Our target is an XRE family transcriptional regulator from Bacillaceae, or possibly one domain of it. The site is mostly helical, with some loop, and mixes charged and hydrophobic side chains.

The target sequence is: MANYIESKLYNVVIGIKIRKLRTERKWTQEELAFRAGMDVTYISDLENGKRNPTNITMKAVAEALEIEYNEIYPTPEEIKEYN

We start from this antibody Fv, numbered sequentially along each chain: VH: EVQLQQSGAELVKPGASVKLSCTASGFSLEYYAMHWVKQRPEQGLEWIGRIYSADGDTKYDPKFQGKATITADTSSNTAYLQLSSLTSEDTAVYYCARGYGFEYWGQGTTLTVSS VL: DIVLTQSQKFMSTSVGDRVSVTCKASQNVGTLLAWYQQKPGQSPKALIYSASKRISGVPDRFTGSGSGTDFTLTISNVQSEDLAEYFCQQDLNGLYTFGGGTKLEIK

Predicted starting complex, target first:
């Protein structure tokens, strides 16, 4: 139960963080999709925690956002903020 | 330099299957959606589907469900389009394209289905 | 499904003119509309994404406008190399459809 709950929360926190980084840039989901090479619906699913993204997917999104790869993953503090 | 190199023209008989290829250079295809598009002179452009090879996610236009199968081989950096049960309606030029914006296109592969 | 209608199949113009290619969606697609150019014997080339955003390297004379159901590609100061077919495309719900195309002839 705890590992399942933590895994689901982790994907939700990833999605929230991606949305925050995108909206800070004043980008639409379409703009992020264009830059990341993905469908708009894929970006929407990702931001809503509906996907369990691979590390390759996360690297593509980080590159589109122009941040370091490790910056796209939530920190322990960010995970706690959304518990 | 980003390039998409497609396989050569095909002449096949009705009822057969064919597998077309699109080899990427200058990037790893794992990082982008890879699309397939059909073009016939009087029918215009028709999207067939796309693959995200990083997680194996595929999506097809309903018209091509059961007709088309899109796969990718990351070790050869190649995407594939397989078309089954070929008919004269499948005679077309087939393009691969990269990314949400379709920013890079292959040169096209002409498929002719003739009895 | 979402149908894109380009009501003019053919348009004829002269170098230096301004022309507008229209595209009408059967339902509201927001700004999820792109424009492509295909010159004779060539693969399609992306011009516009998000209804109005120009792809890098596309000349300023190509301008996209509209939202919802009514969209326009405007080519100002038409050049002889603009002889091509122009297609709109939408991707609402992750399914892509193209308009029927508009062939632009240059006198």
């Amino acid at each position: 139960m705890a590992n399942y709950i933590e895994s689901k929360l982790y994907n939700v926190v990833i999605g929230i963080k991606i949305r925050k980084l995108r909206t800070e840039r004043k980008w639409t989901q379409e703009e992020l999709a264009f830059r990341a090479g993905m469908d708009v619906t894929y970006i929407s699913d990702l931001e809503n925690g509906k996907r369990n993204p691979t590390n390759i997917t996360m690297k593509a999104v980080a590159e589109a956002l122009e941040i370091e790869y490790n910056e796209i993953y939530p920190t322990p503090e960010e995970i706690k903020e959304y518990n | 330099e980003v390039q998409l190199q497609q396989s050569g023209a095909e002449l096949v008989k009705p009822g057969a299957s064919v597998k077309l290829s699109c080899t990427a250079s200058g990037f790893s295809l794992e990082y982008y959606a890879m699309h397939w598009v059909k073009q016939r002179p009087e029918q215009g452009l028709e999207w067939i589907g796309r693959i995200y090879s990083a997680d194996g996610d595929t999506k097809y236009d309903p018209k091509f469900q059961g007709k088309a199968t899109i796969t990718a081989d990351t070790s050869s950096n190649t995407a594939y389009l397989q078309l089954s049960s070929l008919t004269s309606e499948d005679t077309a030029v087939y393009y691969c394209a990269r990314g949400y914006g379709f920013e890079y296109w292959g040169q096209g592969t002409t498929l002719t289905v003739s009895s | 499904d979402i149908v894109l209608t380009q009501s003019q199949k053919f348009m004829s113009t002269s170098v230096g003119d301004r022309v507008s290619v229209t595209c009408k969606a059967s339902q509201n697609v927001g700004t999820l509309l792109a424009w492509y150019q295909q010159k004779p014997g060539q693969s399609p080339k992306a011009l516009i994404y998000s209804a109005s955003k120009r792809i890098s390297g596309v000349p300023d004379r190509f301008t996209g406008s509209g939202s919802g159901t009514d969209f326009t590609l405007t080519i100002s100061n038409v050049q002889s190399e603009d002889l091509a077919e122009y297609f709109c495309q939408q991707d609402l719900n992750g399914l892509y459809t193209f308009g029927g195309g508009t062939k632009l002839e240059i006198k």

All structures here are predictions, and every effect on binding is computed from them, not measured. At the outset, the heavy chain covers the target's Gly37 to Asp39 loop and reaches Arg51 and Ile56, the light chain faces target Glu30 and Glu31, and both meet target Phe34. Each round is compared with the best design so far, the baseline.

We begin with heavy-chain D57G, and predicted affinity is far lower. Asp57, in CDR-H2, forms a salt bridge with target Arg51. Glycine gives up that charge and makes the backbone more flexible. Either change could matter, but the variant has no reliable placement for us to inspect.

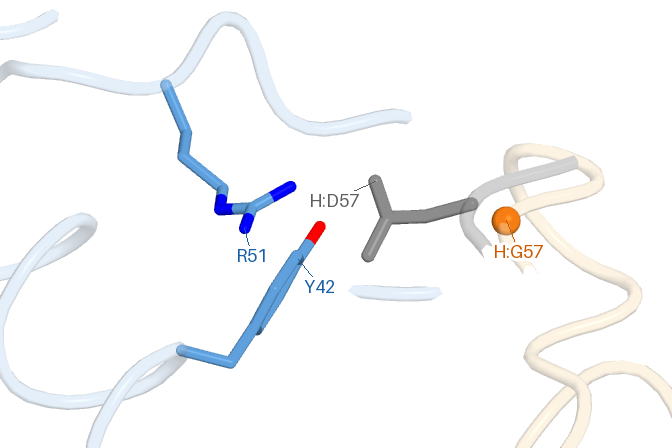
Heavy-chain D57G beside target Tyr42 and Arg51, with the old side chain gray, the new one orange and target residues blue. In every panel, a dashed line is a polar contact in that particular model; only those that persist from model to model count as bonds in the text.

Round two, heavy-chain A54F, is expected to reduce affinity sharply. Ala54, in the same loop, rests its methyl group against target Ile56. With phenylalanine the complex becomes uncertain, so a plausible reading is that the ring needs more room than this spot offers.

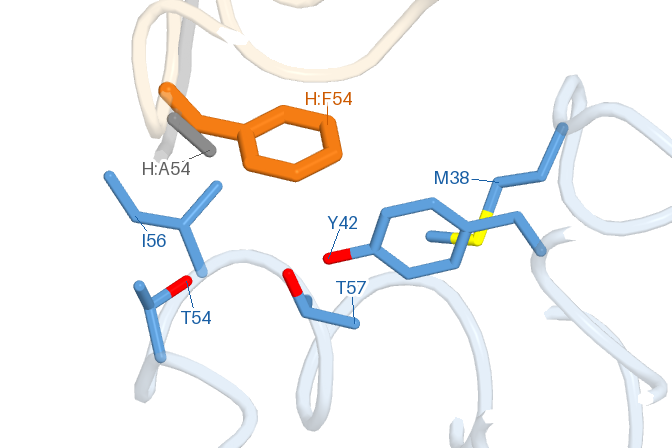
Heavy-chain A54F among target Met38, Tyr42, Thr54, Ile56 and Thr57.

Next, heavy-chain G101D comes out far behind in the prediction. Gly101, in CDR-H3, only grazes target Phe34, and the aspartate version finds no convincing fit. The loop may need glycine's small size or backbone freedom, and a carboxylate is a poor partner for a hydrophobic ring.

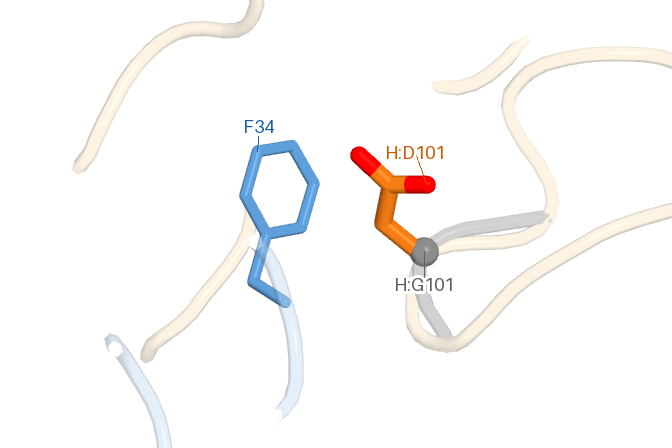
Heavy-chain G101D near target Phe34, overlaid on the baseline's pose.

Round four combines heavy-chain D57E, Y100H and E103Q, and it underperforms badly in silico. In the baseline, Tyr100 of CDR-H3 lies against target Glu30, Ala33, Phe34 and Val40 and hydrogen-bonds to Glu30, while Glu103 also touches Phe34. Histidine offers less hydrophobic surface, and glutamate at 57 moves the charge farther out from the backbone. The resulting complex is too uncertain to read, and we cannot separate the edits.

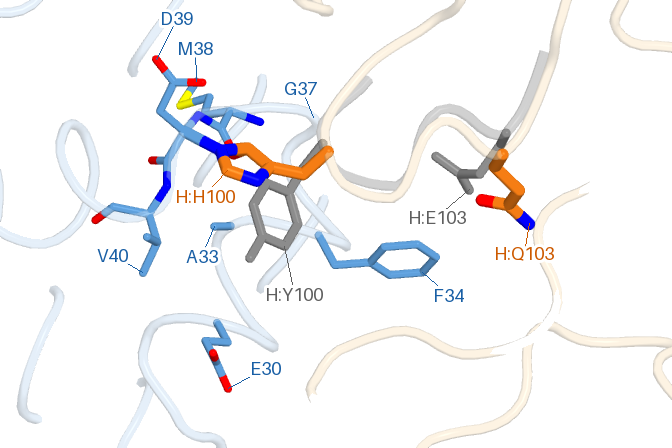
Heavy-chain Y100H and E103Q with target Glu30, Ala33, Phe34 and Gly37 through Val40.

With light-chain Y96F, predicted affinity is lower. Tyr96, in CDR-L3, hydrogen-bonds to target Asp39. Phenylalanine lacks the hydroxyl and keeps no steady contact with the target. Heavy-chain Lys59 picks up a hydrogen bond to target Thr41, but that apparently does not compensate.

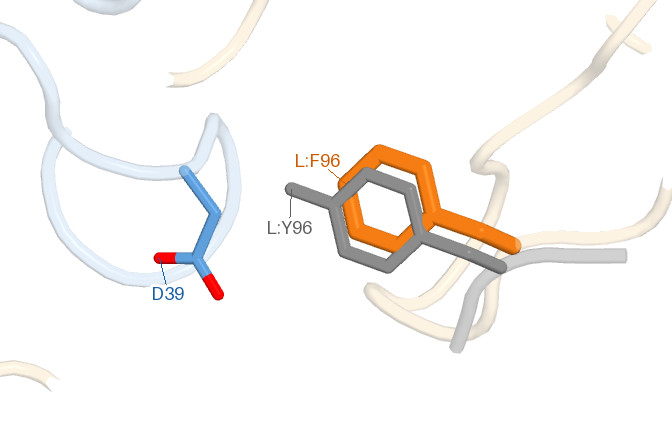
Light-chain Y96F next to target Asp39.

Round six brings heavy-chain R50N and E103Q together with light-chain N93G, and it comes out ahead in the prediction. At heavy-chain 50, in CDR-H2, a salt bridge to target Asp39 becomes a hydrogen bond. Heavy-chain Lys59 now supplies that salt bridge and also hydrogen-bonds to target Thr41. Gln103 stays against target Phe34, and position 93, in CDR-L3, still just brushes Thr41.

Meanwhile, target Glu30 loses its contacts with heavy-chain Tyr100 and a backbone hydrogen bond with light-chain Ser50. The rearrangement around Asp39 may outweigh those losses, though no single edit can take the credit. All three enter the baseline.

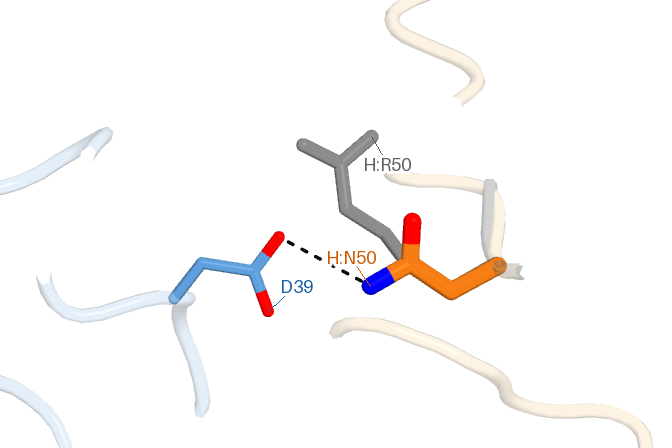
Heavy-chain R50N next to target Asp39.

Heavy-chain Y32L follows, and predicted affinity is much lower. Tyr32, in CDR-H1, lies against target Gly37, and with leucine the antibody has no dependable position on the target. Glycine leaves the backbone exposed, and a flat ring probably covers it better than a branched chain does.

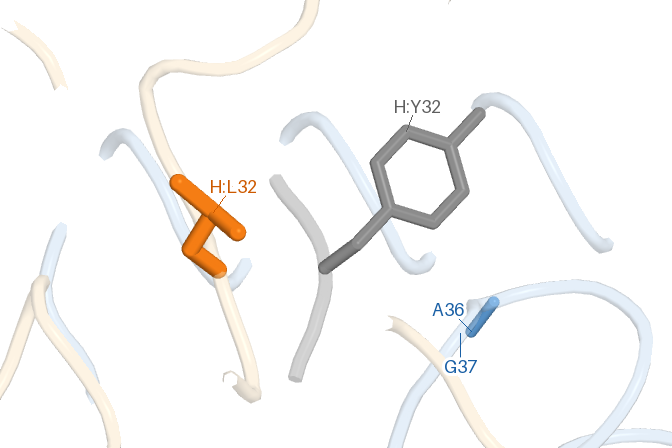
Heavy-chain Y32L beside target Ala36 and Gly37.

In round eight, heavy-chain G101V with light-chain Y49W and S50R is expected to reduce affinity greatly. Light-chain Tyr49, a framework residue, hydrogen-bonds to target Glu31 and leans on Glu31 and Phe34. Its neighbour Ser50, in CDR-L2, hydrogen-bonds to target Glu30. Every edit adds bulk to this corner, so crowding is a reasonable guess, but no trustworthy complex emerges to confirm it.

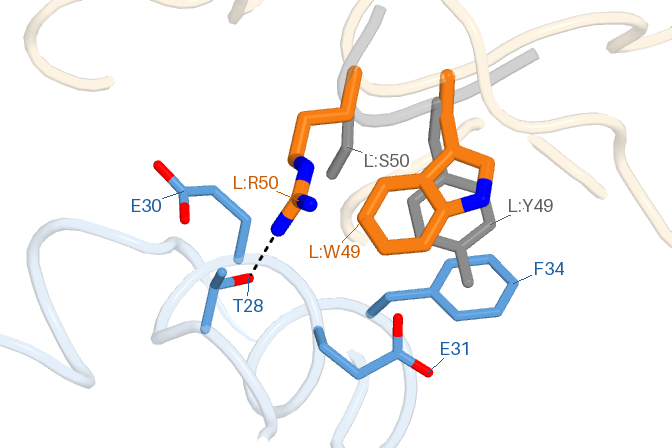
Light-chain Y49W and S50R facing target Thr28, Glu30, Glu31 and Phe34.

We turn to heavy-chain Y52V, which underperforms by a wide margin in silico. In this baseline, Tyr52 of CDR-H2 nestles against target Met38, Tyr42 and Thr57. Valine is probably too short to span that surface, and the prediction no longer settles on a binding mode.

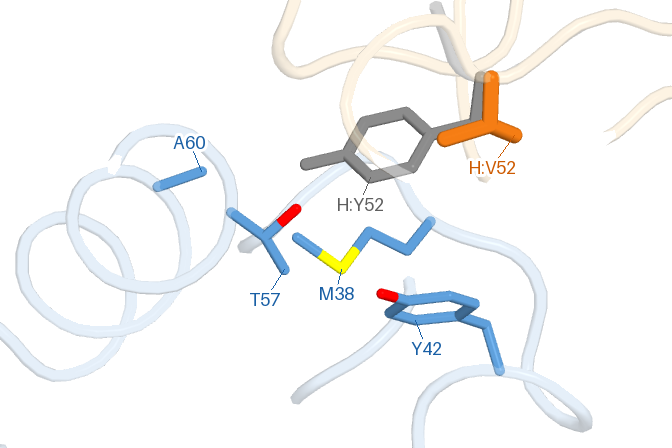
Heavy-chain Y52V overlaid on the baseline's pose, with target Met38, Tyr42, Thr57 and Ala60.

Round ten is heavy-chain Y31R, and predicted affinity is higher. Tyr31, in CDR-H1, sits against target Ile56. Arginine trades that contact for a salt bridge with target Glu63. It also comes close to the like charge of target Lys59, but the attraction seems to prevail. Arg31 joins the baseline.

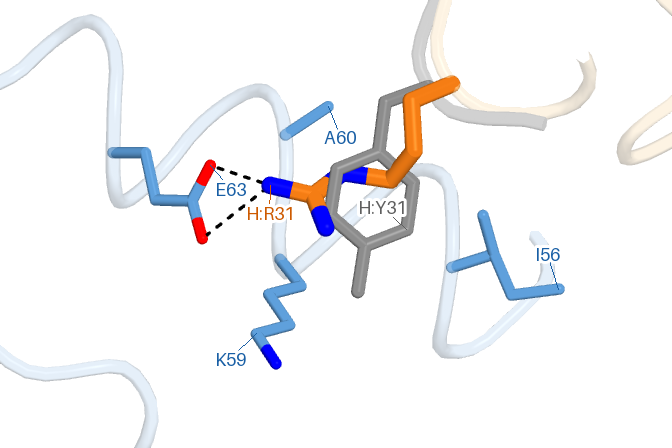
Heavy-chain Y31R among target Ile56, Lys59, Ala60 and Glu63.

Now heavy-chain D57Q, K59L and Q103V together come out far behind in the prediction. Gln57 keeps only a hydrogen bond to target Arg51 in place of the salt bridge. Leu59 loses lysine's links to target Asp39 and Thr41, while Val103 still touches target Phe34. Heavy-chain Tyr52 shifts its contacts from target Thr57 to Asp39, and heavy-chain Asp55 stops resting against target Tyr42. The lost charge pairs are the likeliest cause, though this round isolates neither.

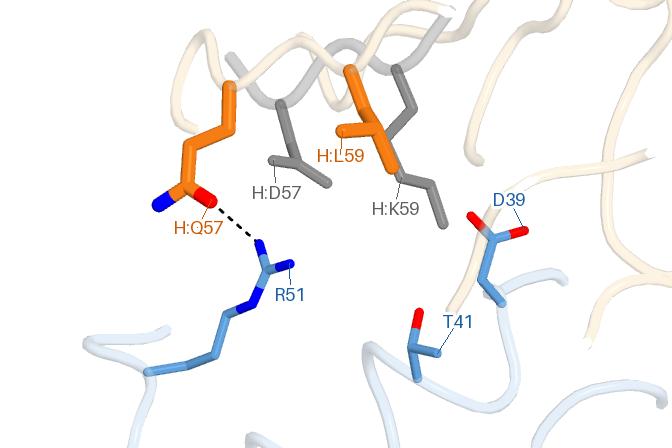
Heavy-chain D57Q and K59L with target Asp39, Thr41 and Arg51.

For heavy-chain Y32R, A33Y and Y52T, predicted affinity is far lower. Ala33, in CDR-H1, makes a backbone-to-backbone hydrogen bond with target Gly37, a close approach that a large ring might disturb. The other edits remove tyrosines whose replacement has already proved costly, and with Tyr52 goes its hydrogen bond to target Thr57. We get no credible arrangement, so the effect of A33Y itself stays unknown.

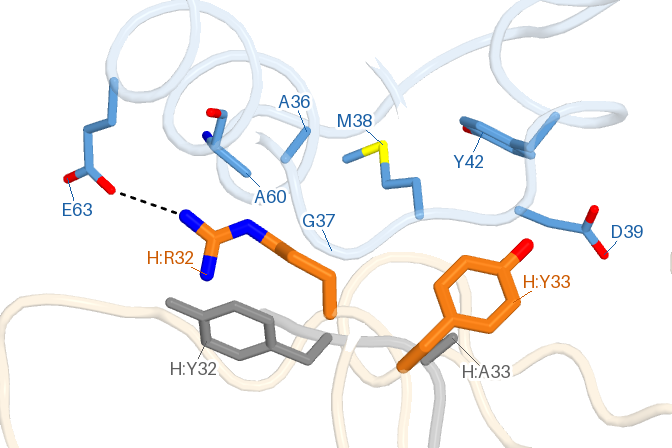
Heavy-chain Y32R and A33Y with target Ala36 through Asp39, Tyr42, Ala60 and Glu63.

Round thirteen, light-chain S50N, underperforms in silico. Serine's hydrogen bond to target Glu30 gives way to one involving backbone. Asparagine presses against Glu30, and light-chain Tyr49 loses its packing on target Glu31. The small hydroxyl seems to fit this acidic edge better, which would also be consistent with the arginine variant earlier.

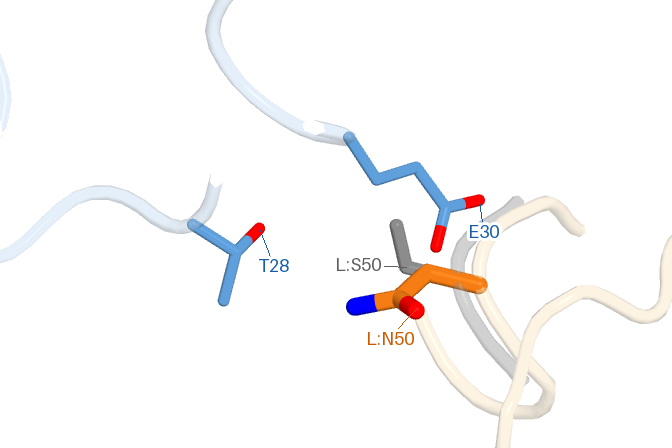
Light-chain S50N near target Thr28 and Glu30.

Heavy-chain R31V, Y100V and G101R come next, and they are expected to reduce affinity substantially. Valine at 31 cannot pair with target Glu63, and valine at 100 has much less surface to offer target Ala33, Phe34 and Val40. Arginine puts a long side chain where glycine has none. Any of these could explain why the antibody's placement becomes doubtful.

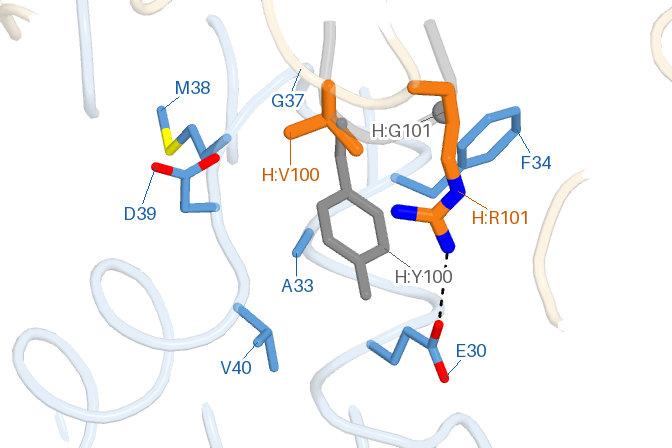
Heavy-chain Y100V and G101R with target Glu30, Ala33, Phe34 and Gly37 through Val40.

In round fifteen, heavy-chain A54G, D55N and D57K come out far behind in the prediction. Glycine removes the methyl that meets target Ile56, and asparagine neutralizes Asp55, which hydrogen-bonds to target Tyr42. Lysine at 57 would face target Arg51 with the same charge. Repulsion is a natural suspect, but the modelled complex is unreliable and the edits are confounded.

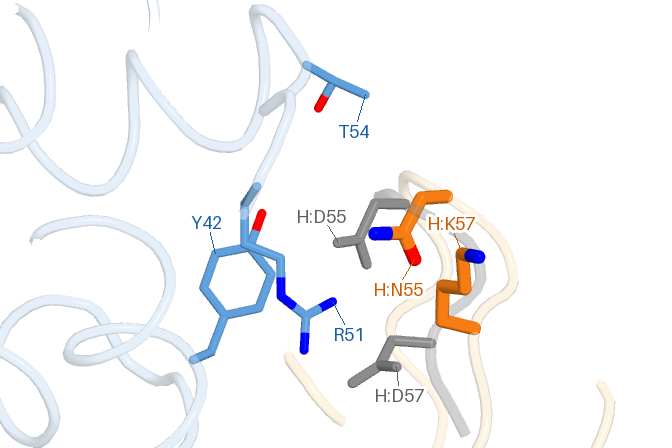
Heavy-chain D55N and D57K overlaid on the baseline's pose, with target Tyr42, Arg51 and Thr54.

The best design overall is therefore the one from round ten, carrying heavy-chain Y31R, R50N and E103Q and light-chain N93G. It far outperforms the starting antibody in silico, and its interface is predicted with confidence.

Its sequence is: VH: EVQLQQSGAELVKPGASVKLSCTASGFSLERYAMHWVKQRPEQGLEWIGNIYSADGDTKYDPKFQGKATITADTSSNTAYLQLSSLTSEDTAVYYCARGYGFQYWGQGTTLTVSS VL: DIVLTQSQKFMSTSVGDRVSVTCKASQNVGTLLAWYQQKPGQSPKALIYSASKRISGVPDRFTGSGSGTDFTLTISNVQSEDLAEYFCQQDLGGLYTFGGGTKLEIK

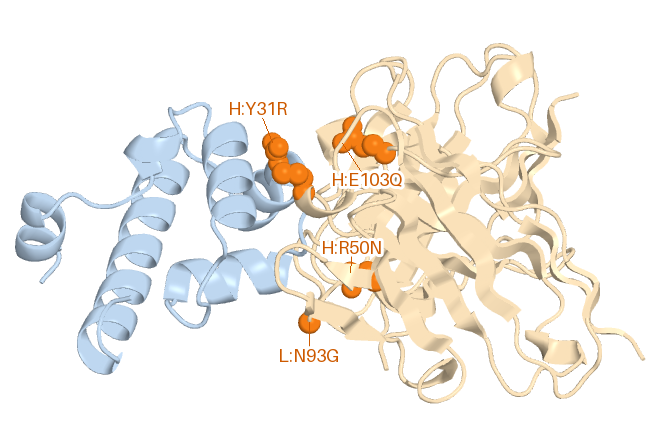
The whole final complex, with the target pale blue, the antibody pale orange and side chains that differ from the start as orange spheres.

So what does this target want? The predictions favor matching its exposed charges: heavy-chain Asp57 for target Arg51, and heavy-chain Arg31 for target Glu63. Target Asp39 is best served by hydrogen-bond donors and a positive charge, here light-chain Tyr96 and heavy-chain Asn50 and Lys59, although the heavy-chain pair is tested only alongside other edits.

They also favor aromatic cover, with heavy-chain Tyr32 over target Gly37 and heavy-chain Tyr52 against target Met38, Tyr42 and Thr57. Heavy-chain Tyr100 and light-chain Tyr49 look worth keeping around target Phe34, again on evidence from combined edits.

Elsewhere, small side chains fare best: heavy-chain Ala54 by target Ile56, heavy-chain Gly101 by target Phe34, and light-chain Ser50 at target Glu30. The predictions argue against adding bulk at those positions, replacing the interface tyrosines or giving up the charge that pairs with target Arg51.